Mutating a nanobody against a phage tail assembly protein

The target is a phage tail assembly protein from Piscirickettsiaceae, possibly one domain of it: MAKADERMKNVVLPTPQKIGGEKVESITLRKPFSGELRGLSVLDVVKMQVDTLATLMPRITTPSITPEEFATLEPENLAELSMEIAGFFTGEKSRKT

The starting nanobody, numbered sequentially along its chain, is: QVQLVESGGGLVQAGGSLRLSCAASGRTLSILVMGWFRQAPGKEREFVAAIVWTDGKTYYADSVKGRFTISRDNAKNTVYLQMNSLKPEDTAVYYCAADDYLGYDLTEDNFAYWGQGTQVTVSS

Here is the predicted structure of the unmutated complex.
């Protein structure tokens, strides 16, 4: 039986942005385990609270979005990434489109 | 949005080797995972192998481990399946598949985009 050991989603950014010294057009999100949520409220993640996302995103993005880069995310990129992160909390079957 | 075209299928004798290719085109920026499935006559389509774009991590069905190798060429948006030590049981139509999501279960439900398939026939 073939199984992956992580769940991930690739997010195409509405506006390409410089992350890690390179202009990137997509960011890969990893579904966080409970250890990565330590110190955070799950409800605040689901409600897309910006301070909560600023702490979580470096932990689960590839390339990693640093706190400094988070502070300068274009609003449309933040919104798209935030929506997909919140989606990790709604069950796997409803995520396919 | 994403088109997948397989090539490299054919007739080969048991113990032989064959390399399949799958070229992706269209909205390929969205792809996170690509892989191969196969379907023998009268059987359900089954997972063979997958590769993750971001880190190159690979996954294989138990029936092909040690004999098949999946790889990719990022510049060509192409994945390959090197099939060695082929057996008559490997006879099937091989399908390329792709998706922007990786779930825990590597079943056909994980993949939204599919090629039309290429026939591999292994004679004894």
């Amino acid at each position: 039986m073939a199984k992956a050991d992580e769940r991930m989603k690739n997010v195409v950014l509405p506006t390409p942005q410089k992350i890690g010294g390179e202009k990137v057009e997509s960011i890969t999100l990893r579904k966080p385990f409970s250890g990565e949520l330590r110190g955070l409220s799950v409800l605040d993640v689901v409600k897309m609270q910006v301070d909560t996302l600023a702490t979580l995103m470096p932990r689960i993005t590839t390339p990693s979005i640093t706190p400094e880069e988070f502070a300068t995310l274009e609003p449309e990129n933040l919104a798209e990434l935030s929506m997909e992160i919140a989606g990790f909390f709604t069950g796997e079957k409803s995520r396919k489109t | 949005q994403v088109q997948l075209v397989e090539s490299g299928g054919g007739l080969v004798q048991a113990g032989g080797s064959l390399r399949l290719s799958c070229a992706a085109s269209g909205r390929t920026l969205s792809i996170l995972v690509m892989g191969w499935f196969r379907q023998a006559p009268g059987k359900e389509r089954e997972f063979v192998a997958a590769i993750v774009w971001t880190d190159g991590k690979t996954y294989y069905a138990d029936s092909v481990k040690g004999r098949f190798t999946i790889s990719r060429d990022n510049a060509k948006n192409t994945v390959y399946l090197q099939m060695n030590s082929l057996k008559p049981e490997d006879t099937a139509v091989y399908y390329c598949a792709a998706d922007d999501y990786l779930g825990y279960d590597l079943t056909e439900d994980n993949f939204a985009y599919w090629g039309q398939g290429t026939q591999v026939t292994v004679s004894s």

All structures and binding effects here are computed predictions, not measurements.

Is the binder weaker or stronger with S30L+Y104H? Weaker, by prediction. In CDR1, Ser30 makes a backbone hydrogen bond to target Asn10, which leucine only grazes. In CDR3, His104 keeps the backbone bond to target Ala4 and the contact with Arg7, but loses tyrosine's packing against Asp5 and Glu6. Either loss could matter, and the starting design remains the incumbent.

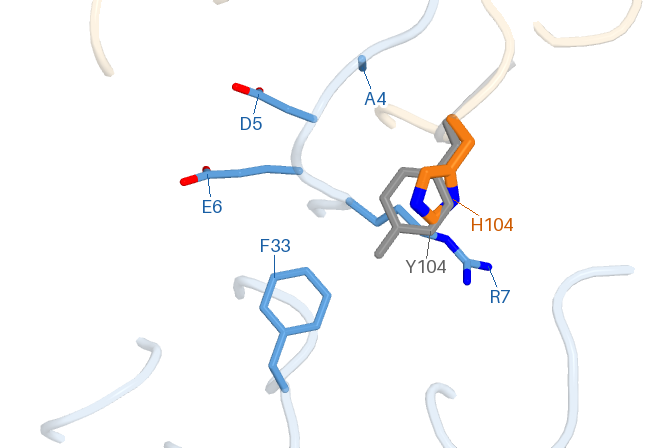
Y104H beside target Ala4, Asp5, Glu6 and Arg7, with the old side chain gray, the new one orange and target residues blue. Only one of the repeated predictions is pictured each time, with dashes for its possible hydrogen bonds; the discussion ignores those that don't recur across predictions.

Is L29R a help, a hindrance or neither? Neither, really: predicted binding holds level. CDR1 position 29 keeps its backbone bond to target Asn10 and its packing with Val12 and Glu25. Arginine adds a salt bridge to Glu25 but gives up leucine's contact with Ser26. Exposed salt bridges often gain little, since water already satisfies the charges. The incumbent stays.

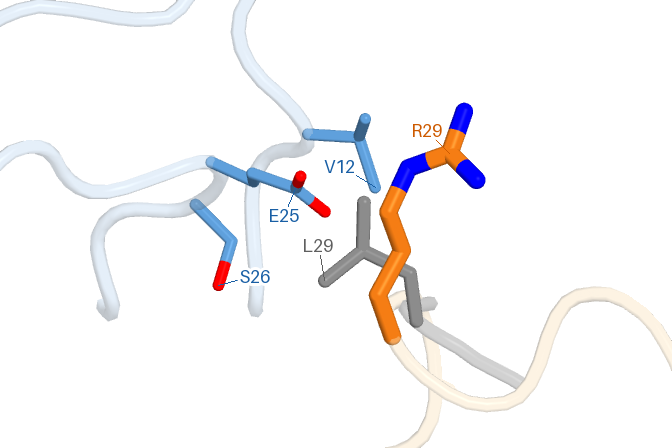
L29R beside target Val12, Glu25 and Ser26.

Does Y101H+Y104F damage binding? It does, severely, in the prediction, and the pair is discarded. In CDR3, Tyr101 lies against target Lys9 and Glu92 and hydrogen-bonds to the latter, while Tyr104 covers Asp5 through Arg7. Histidine shortens one side chain and phenylalanine strips the hydroxyl from the other, but no reliable complex emerges to show which matters.

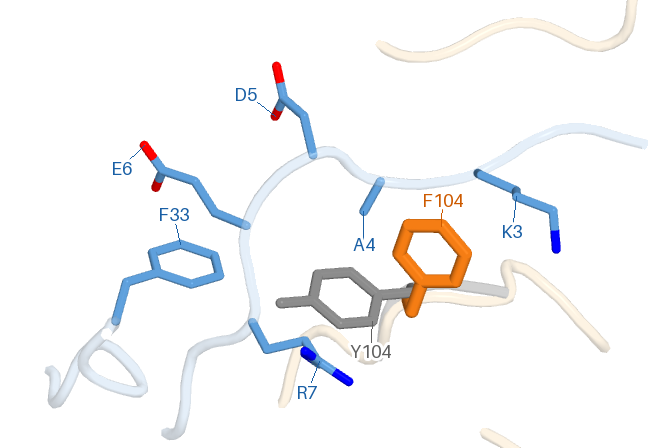
Y104F with target residues Lys3 through Arg7 and Phe33.

Is R27Y+L102F worth synthesizing for tighter binding? No, it is expected to bind far worse. Arg27 in CDR1 only brushes target Val12, whereas Leu102 in CDR3 nestles against Ala4 and Met8 and pairs backbones with Met8. A rigid ring may crowd that spot, though the variant's placement is too uncertain to tell.

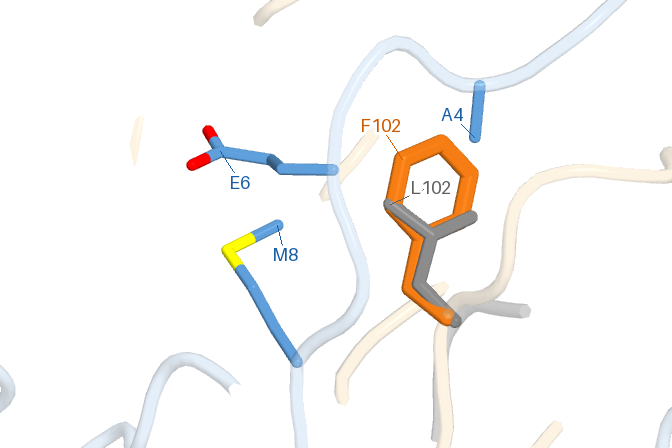
L102F beside target Ala4, Glu6 and Met8.

Should we keep D100K+L106T or drop it? Drop it; predicted binding suffers badly. Asp100 in CDR3 forms a salt bridge with target Lys9 and pairs backbones with Asn10, so lysine here would bring like charges together. Further along the loop, Leu106 rests on target Ala2 and Lys3, and threonine offers less nonpolar surface. Both are plausible costs, but there is no dependable model to separate them.

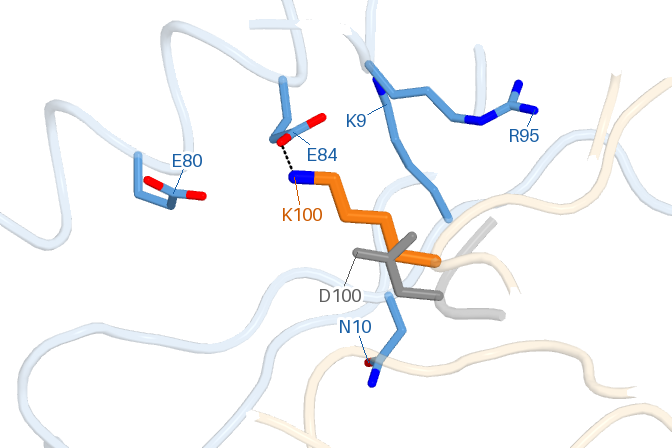
D100K with target Lys9, Asn10, Glu80, Glu84 and Arg95.

Does T54E+Y104E make the binder weaker or stronger? Weaker, as modelled, so the incumbent stands. In CDR2, Glu54 touches target Thr62 in place of Thr28. Glu104, like histidine earlier, holds on to target Ala4 and Arg7 but lets go of Asp5 and Glu6. A negative charge probably suits those acidic neighbors poorly, though position 54 may share the blame.

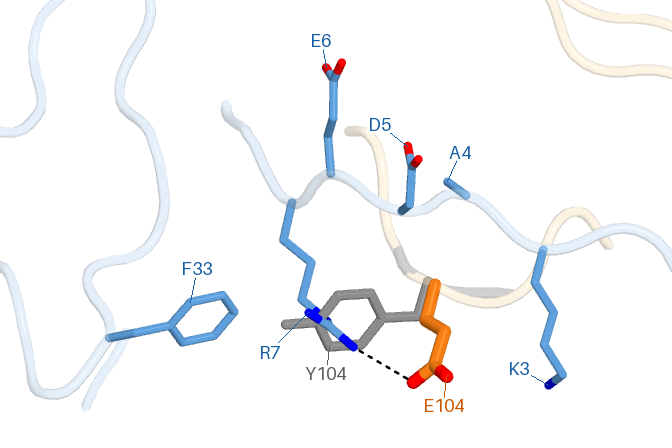
Y104E with target residues Lys3 through Arg7 and Phe33.

What is the verdict on W53R+T54I: help, hindrance or neither? A predicted help, and this becomes the incumbent. In CDR2, Trp53 has no lasting contact with the target, and arginine only skims Asn10 and Ser26. Ile54 keeps threonine's packing on target Thr28 and extends to Thr62. A larger nonpolar side chain could suit the methyl groups of these threonines, but neither mutation is tested alone.

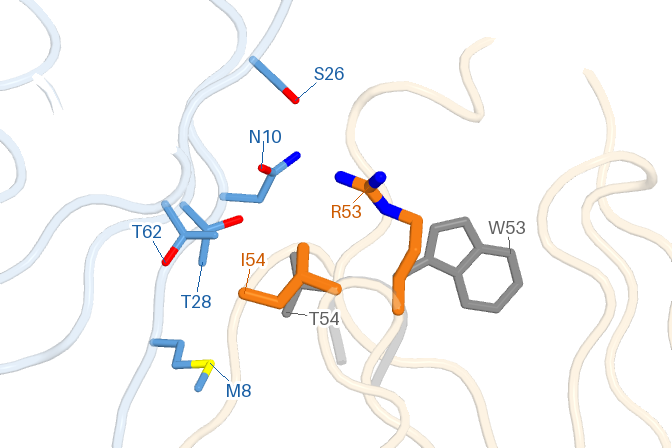
W53R+T54I with target Met8, Asn10, Ser26, Thr28 and Thr62.

Does L32F+I54R harm binding? Yes, predicted binding falls steeply, and the pair is set aside. Leu32 in CDR1 sits against target Met8 and Lys9, and Ile54 against Thr28 and Thr62. A bulky ring and a long charged side chain may fit poorly where compact nonpolar ones serve, although no trustworthy arrangement is found to confirm it.

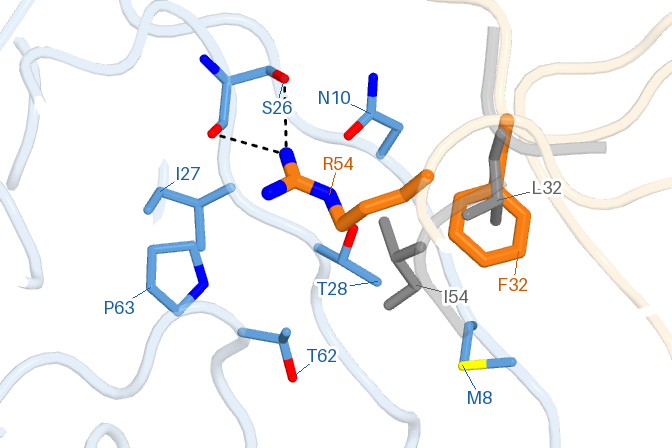
L32F+I54R near target Met8, Asn10, Thr28 and Thr62.

Would Y59R be worth making? No, it probably binds much worse. Tyr59 in CDR2 leans on target Ala4 and hydrogen-bonds to Asp5. Arginine keeps the Ala4 contact, bonds to the backbone of Lys3 and forms a salt bridge with Asp5, but the binder's Lys57 loses its own bridge to Asp5. The positive side chains seem to compete for the same partner, though that hardly explains so large a drop.

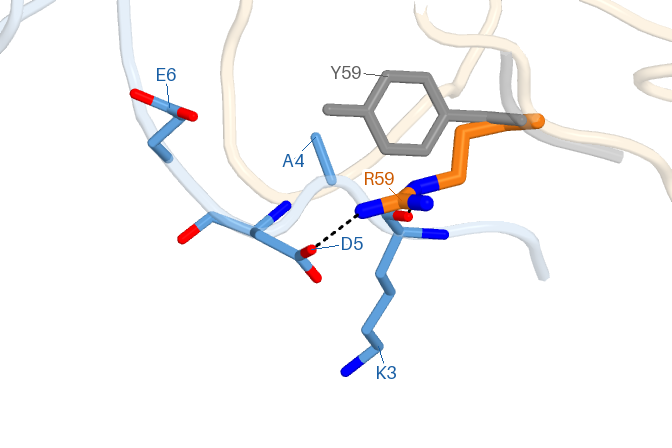
Y59R beside target Lys3, Ala4, Asp5 and Glu6.

Keep or drop K57L+D105L? Drop it; computed binding declines. Lys57 in CDR2 pairs with target Asp5, and Asp105 in CDR3 with target Lys3. The leucines erase these salt bridges, leaving Leu57 faintly touching Met8 and Leu105 resting on Met1 and Lys3. The binder's Arg53 gains a hydrogen bond to target Asn10, apparently too little to repay the lost charge pairing.

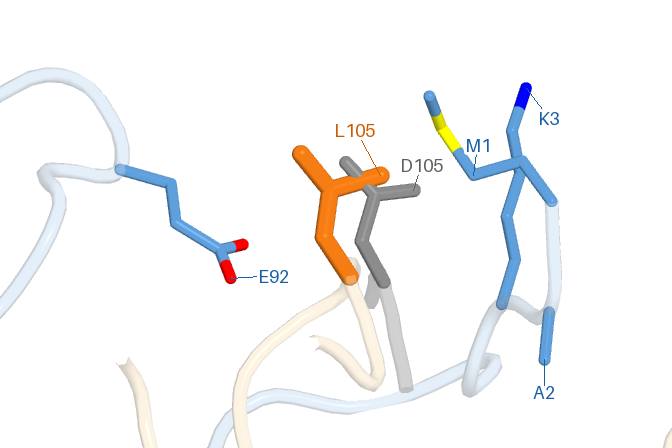
D105L with target Met1, Ala2, Lys3 and Glu92.

Is binding weaker or stronger with L32I+L102V? Much weaker, the prediction says, with no convincing bound structure, so the incumbent remains. Both binder leucines contact target Met8. Isoleucine and valine are also nonpolar, but they branch closer to the backbone, and valine is shorter. Shape may therefore matter here as much as hydrophobicity, at one position or both.

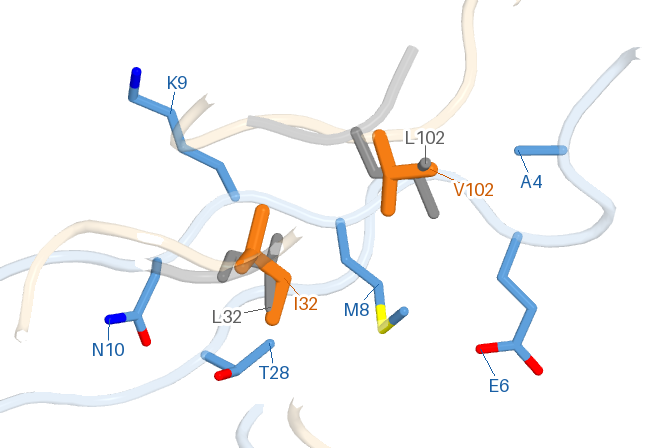
L32I+L102V with target Ala4, Glu6, Met8, Lys9, Asn10 and Thr28.

Does G103M help, hinder or do neither? Neither, as computed, and it is not adopted. Gly103 in CDR3 lies just within reach of target Ala4, Glu6 and Arg7. Methionine stretches toward Glu92, Lys93 and Ser94 but touches them only lightly. Elsewhere, the binder's Leu32 picks up target Thr28, and Tyr101 packs against Arg7 and Met8. There seems to be room for a side chain, yet this flexible one finds no firm seat.

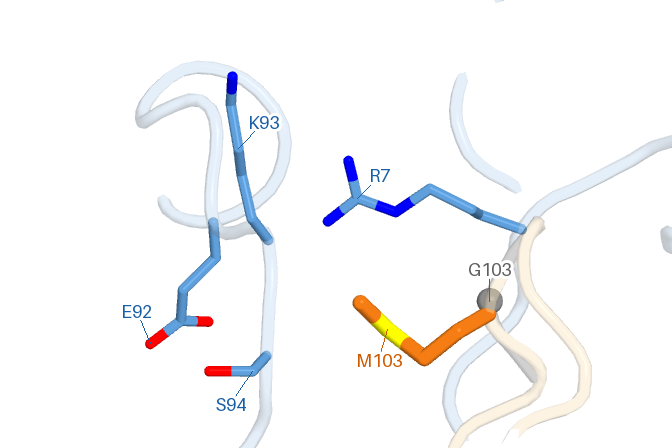
G103M with target Arg7, Glu92, Lys93 and Ser94.

Does Y59F+D105G damage binding? It does; modelled binding deteriorates sharply, and the pair is rejected. Phenylalanine lacks the hydroxyl that Tyr59 offers target Asp5, while glycine removes Asp105's salt bridge to target Lys3 and may loosen CDR3. The resulting complex is too uncertain to apportion the loss.

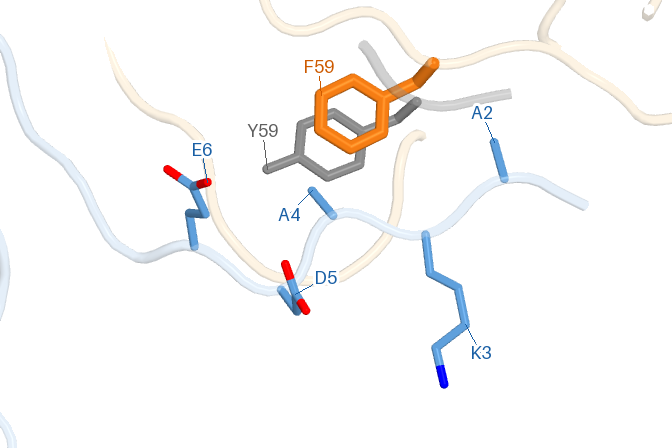
Y59F with target residues Ala2 through Glu6.

Is Y101K+G103I a candidate for synthesis? No, it is predicted to bind far worse and has no well-defined position on the target. In the incumbent, Tyr101 hydrogen-bonds to target Arg7 and lies against Lys9 and Arg95, so lysine would land among positive charges. Replacing Gly103 with branched isoleucine could also strain the loop. Both explanations remain conjecture.

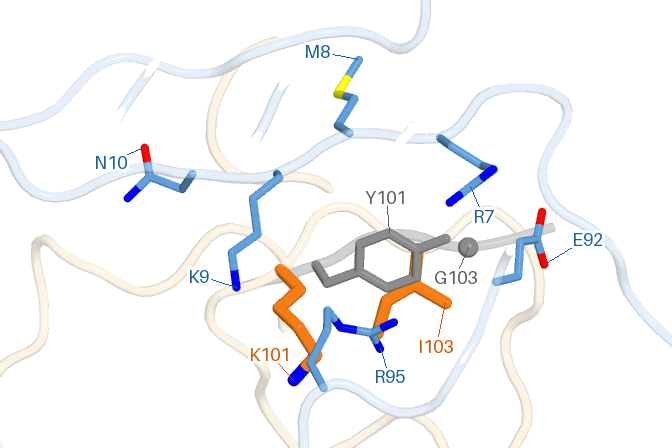
Y101K+G103I laid onto the earlier design's pose, near target Arg7, Lys9, Glu92 and Arg95.

Would you keep L29R+Y101A or drop it? Keep it; predicted binding improves, giving a new incumbent. Arg29 again adds a salt bridge to target Glu25. Ala101 retains the Lys9 contact while giving up Arg7 and Arg95. Meanwhile the binder's Leu32 shifts from target Lys9 to Thr28, and Ile54 reaches Met8. L29R alone was neutral on the starting design, so trimming Tyr101 may let the interface settle, but this round cannot separate the mutations.

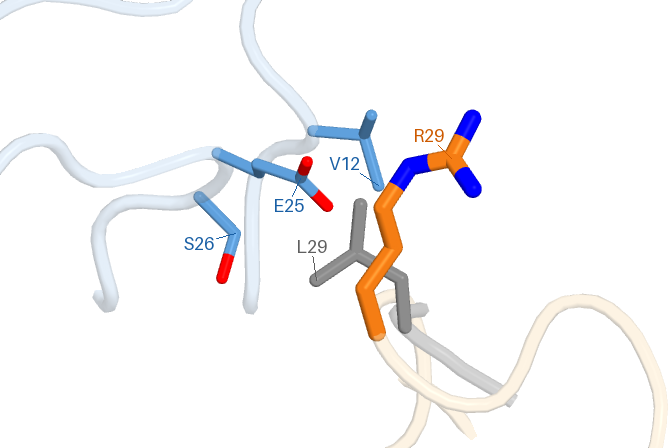
L29R beside target Val12, Glu25 and Ser26.

Weaker or stronger with A101P+G103I? Far weaker, by prediction, and the incumbent holds. Ala101 touches target Lys9 and sits between Asp100 and Leu102, which pair backbones with the target. Proline could distort that stretch, and isoleucine restricts the freedom of Gly103. G103I appears in another failed pair too, but it is never tried alone, and no credible structure settles the cause.

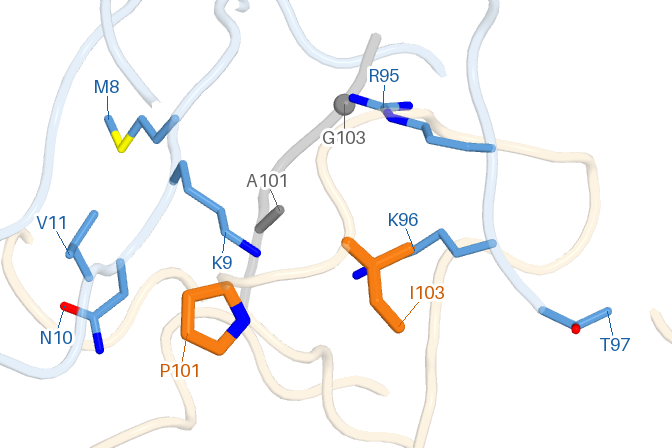
A101P+G103I laid onto the earlier design's pose, near target Met8, Lys9, Asn10 and Arg95.

Is G103Y a help, a hindrance or neither? A help, the model indicates, and it takes over as incumbent. Where glycine makes only glancing contact, tyrosine packs against target Arg7, Ser94 and Arg95. The binder's Asp100 also gains a salt bridge to Arg95, and Asn110 bonds to that residue's backbone. A flat aromatic ring suits arginine neighbors and may steady the target's C-terminal tail as methionine did not. This gain belongs to a single mutation.

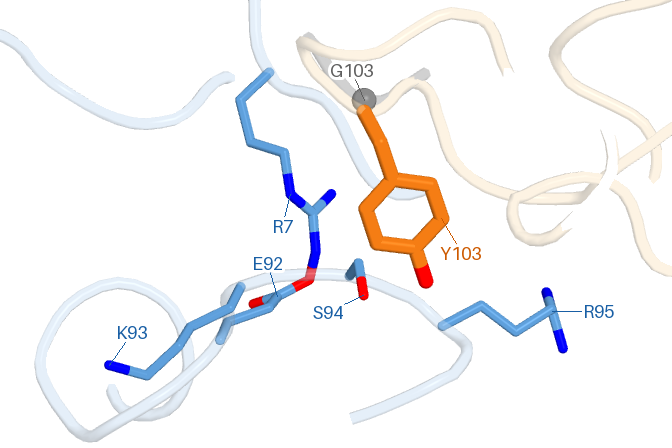
G103Y with target Arg7, Glu92, Lys93, Ser94 and Arg95.

Does Y103G+N110D hurt binding? It does; predicted binding slips, and the incumbent stays. Glycine forfeits the ring's packing. In CDR3, Asp110 loses asparagine's contact with target Ser94 and its bond to the Arg95 backbone, and merely skirts Arg95 and Lys96. The binder also loses the bridge from Asp100 to Arg95, Leu102's contact with Glu6 and Leu106's backbone bond to Ala2. Undoing G103Y may be explanation enough, so the effect of N110D itself is unclear.

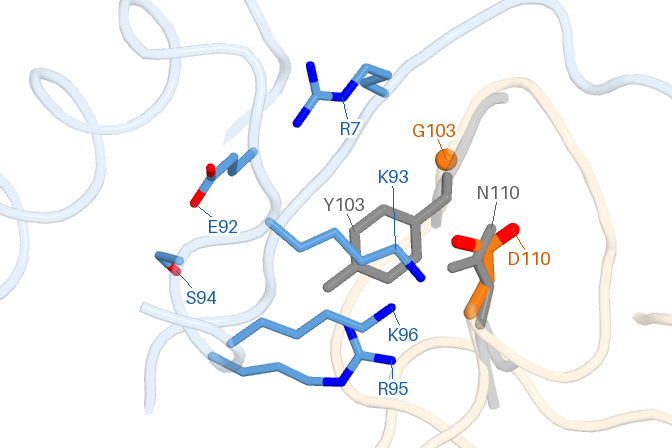
Y103G+N110D with target Arg7 and residues Glu92 through Lys96.

The best design overall carries L29R+W53R+T54I+Y101A+G103Y. It has a confidently modelled interface and is predicted to bind far better than the start: QVQLVESGGGLVQAGGSLRLSCAASGRTRSILVMGWFRQAPGKEREFVAAIVRIDGKTYYADSVKGRFTISRDNAKNTVYLQMNSLKPEDTAVYYCAADDALYYDLTEDNFAYWGQGTQVTVSS

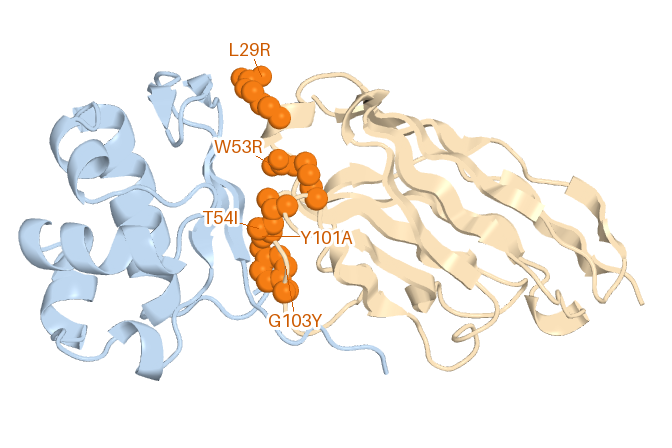
The whole final complex, with the target pale blue, the binder pale orange and side chains that differ from the start as orange spheres.

For this target, the predictions favor a CDR3 that runs along the N-terminal segment, with binder positions 100, 102, 104 and 106 pairing backbones with target Asn10, Met8, Ala4 and Ala2. They favor matched charges around it: binder Asp100 facing Lys9 and Arg95, Asp105 facing Lys3, and Lys57 facing Asp5 with Tyr59 alongside. The preferred nonpolar contacts come from leucines at binder positions 32, 102 and 106 and isoleucine at 54, which is carried together with Arg53. Tyrosine at 104 covers target Asp5 through Arg7, and tyrosine at 103, the clearest individual gain, engages Arg7 and the C-terminal tail. Position 101 can be small, at least alongside Arg29 facing target Glu25.

The predictions argue most directly against arginine at binder position 59. More tentatively, because the evidence comes from paired mutations, they discourage removing the salt bridges, placing lysine at 100 or 101, reshaping the leucines around target Met8, replacing Tyr104, and putting proline at 101 or isoleucine at 103.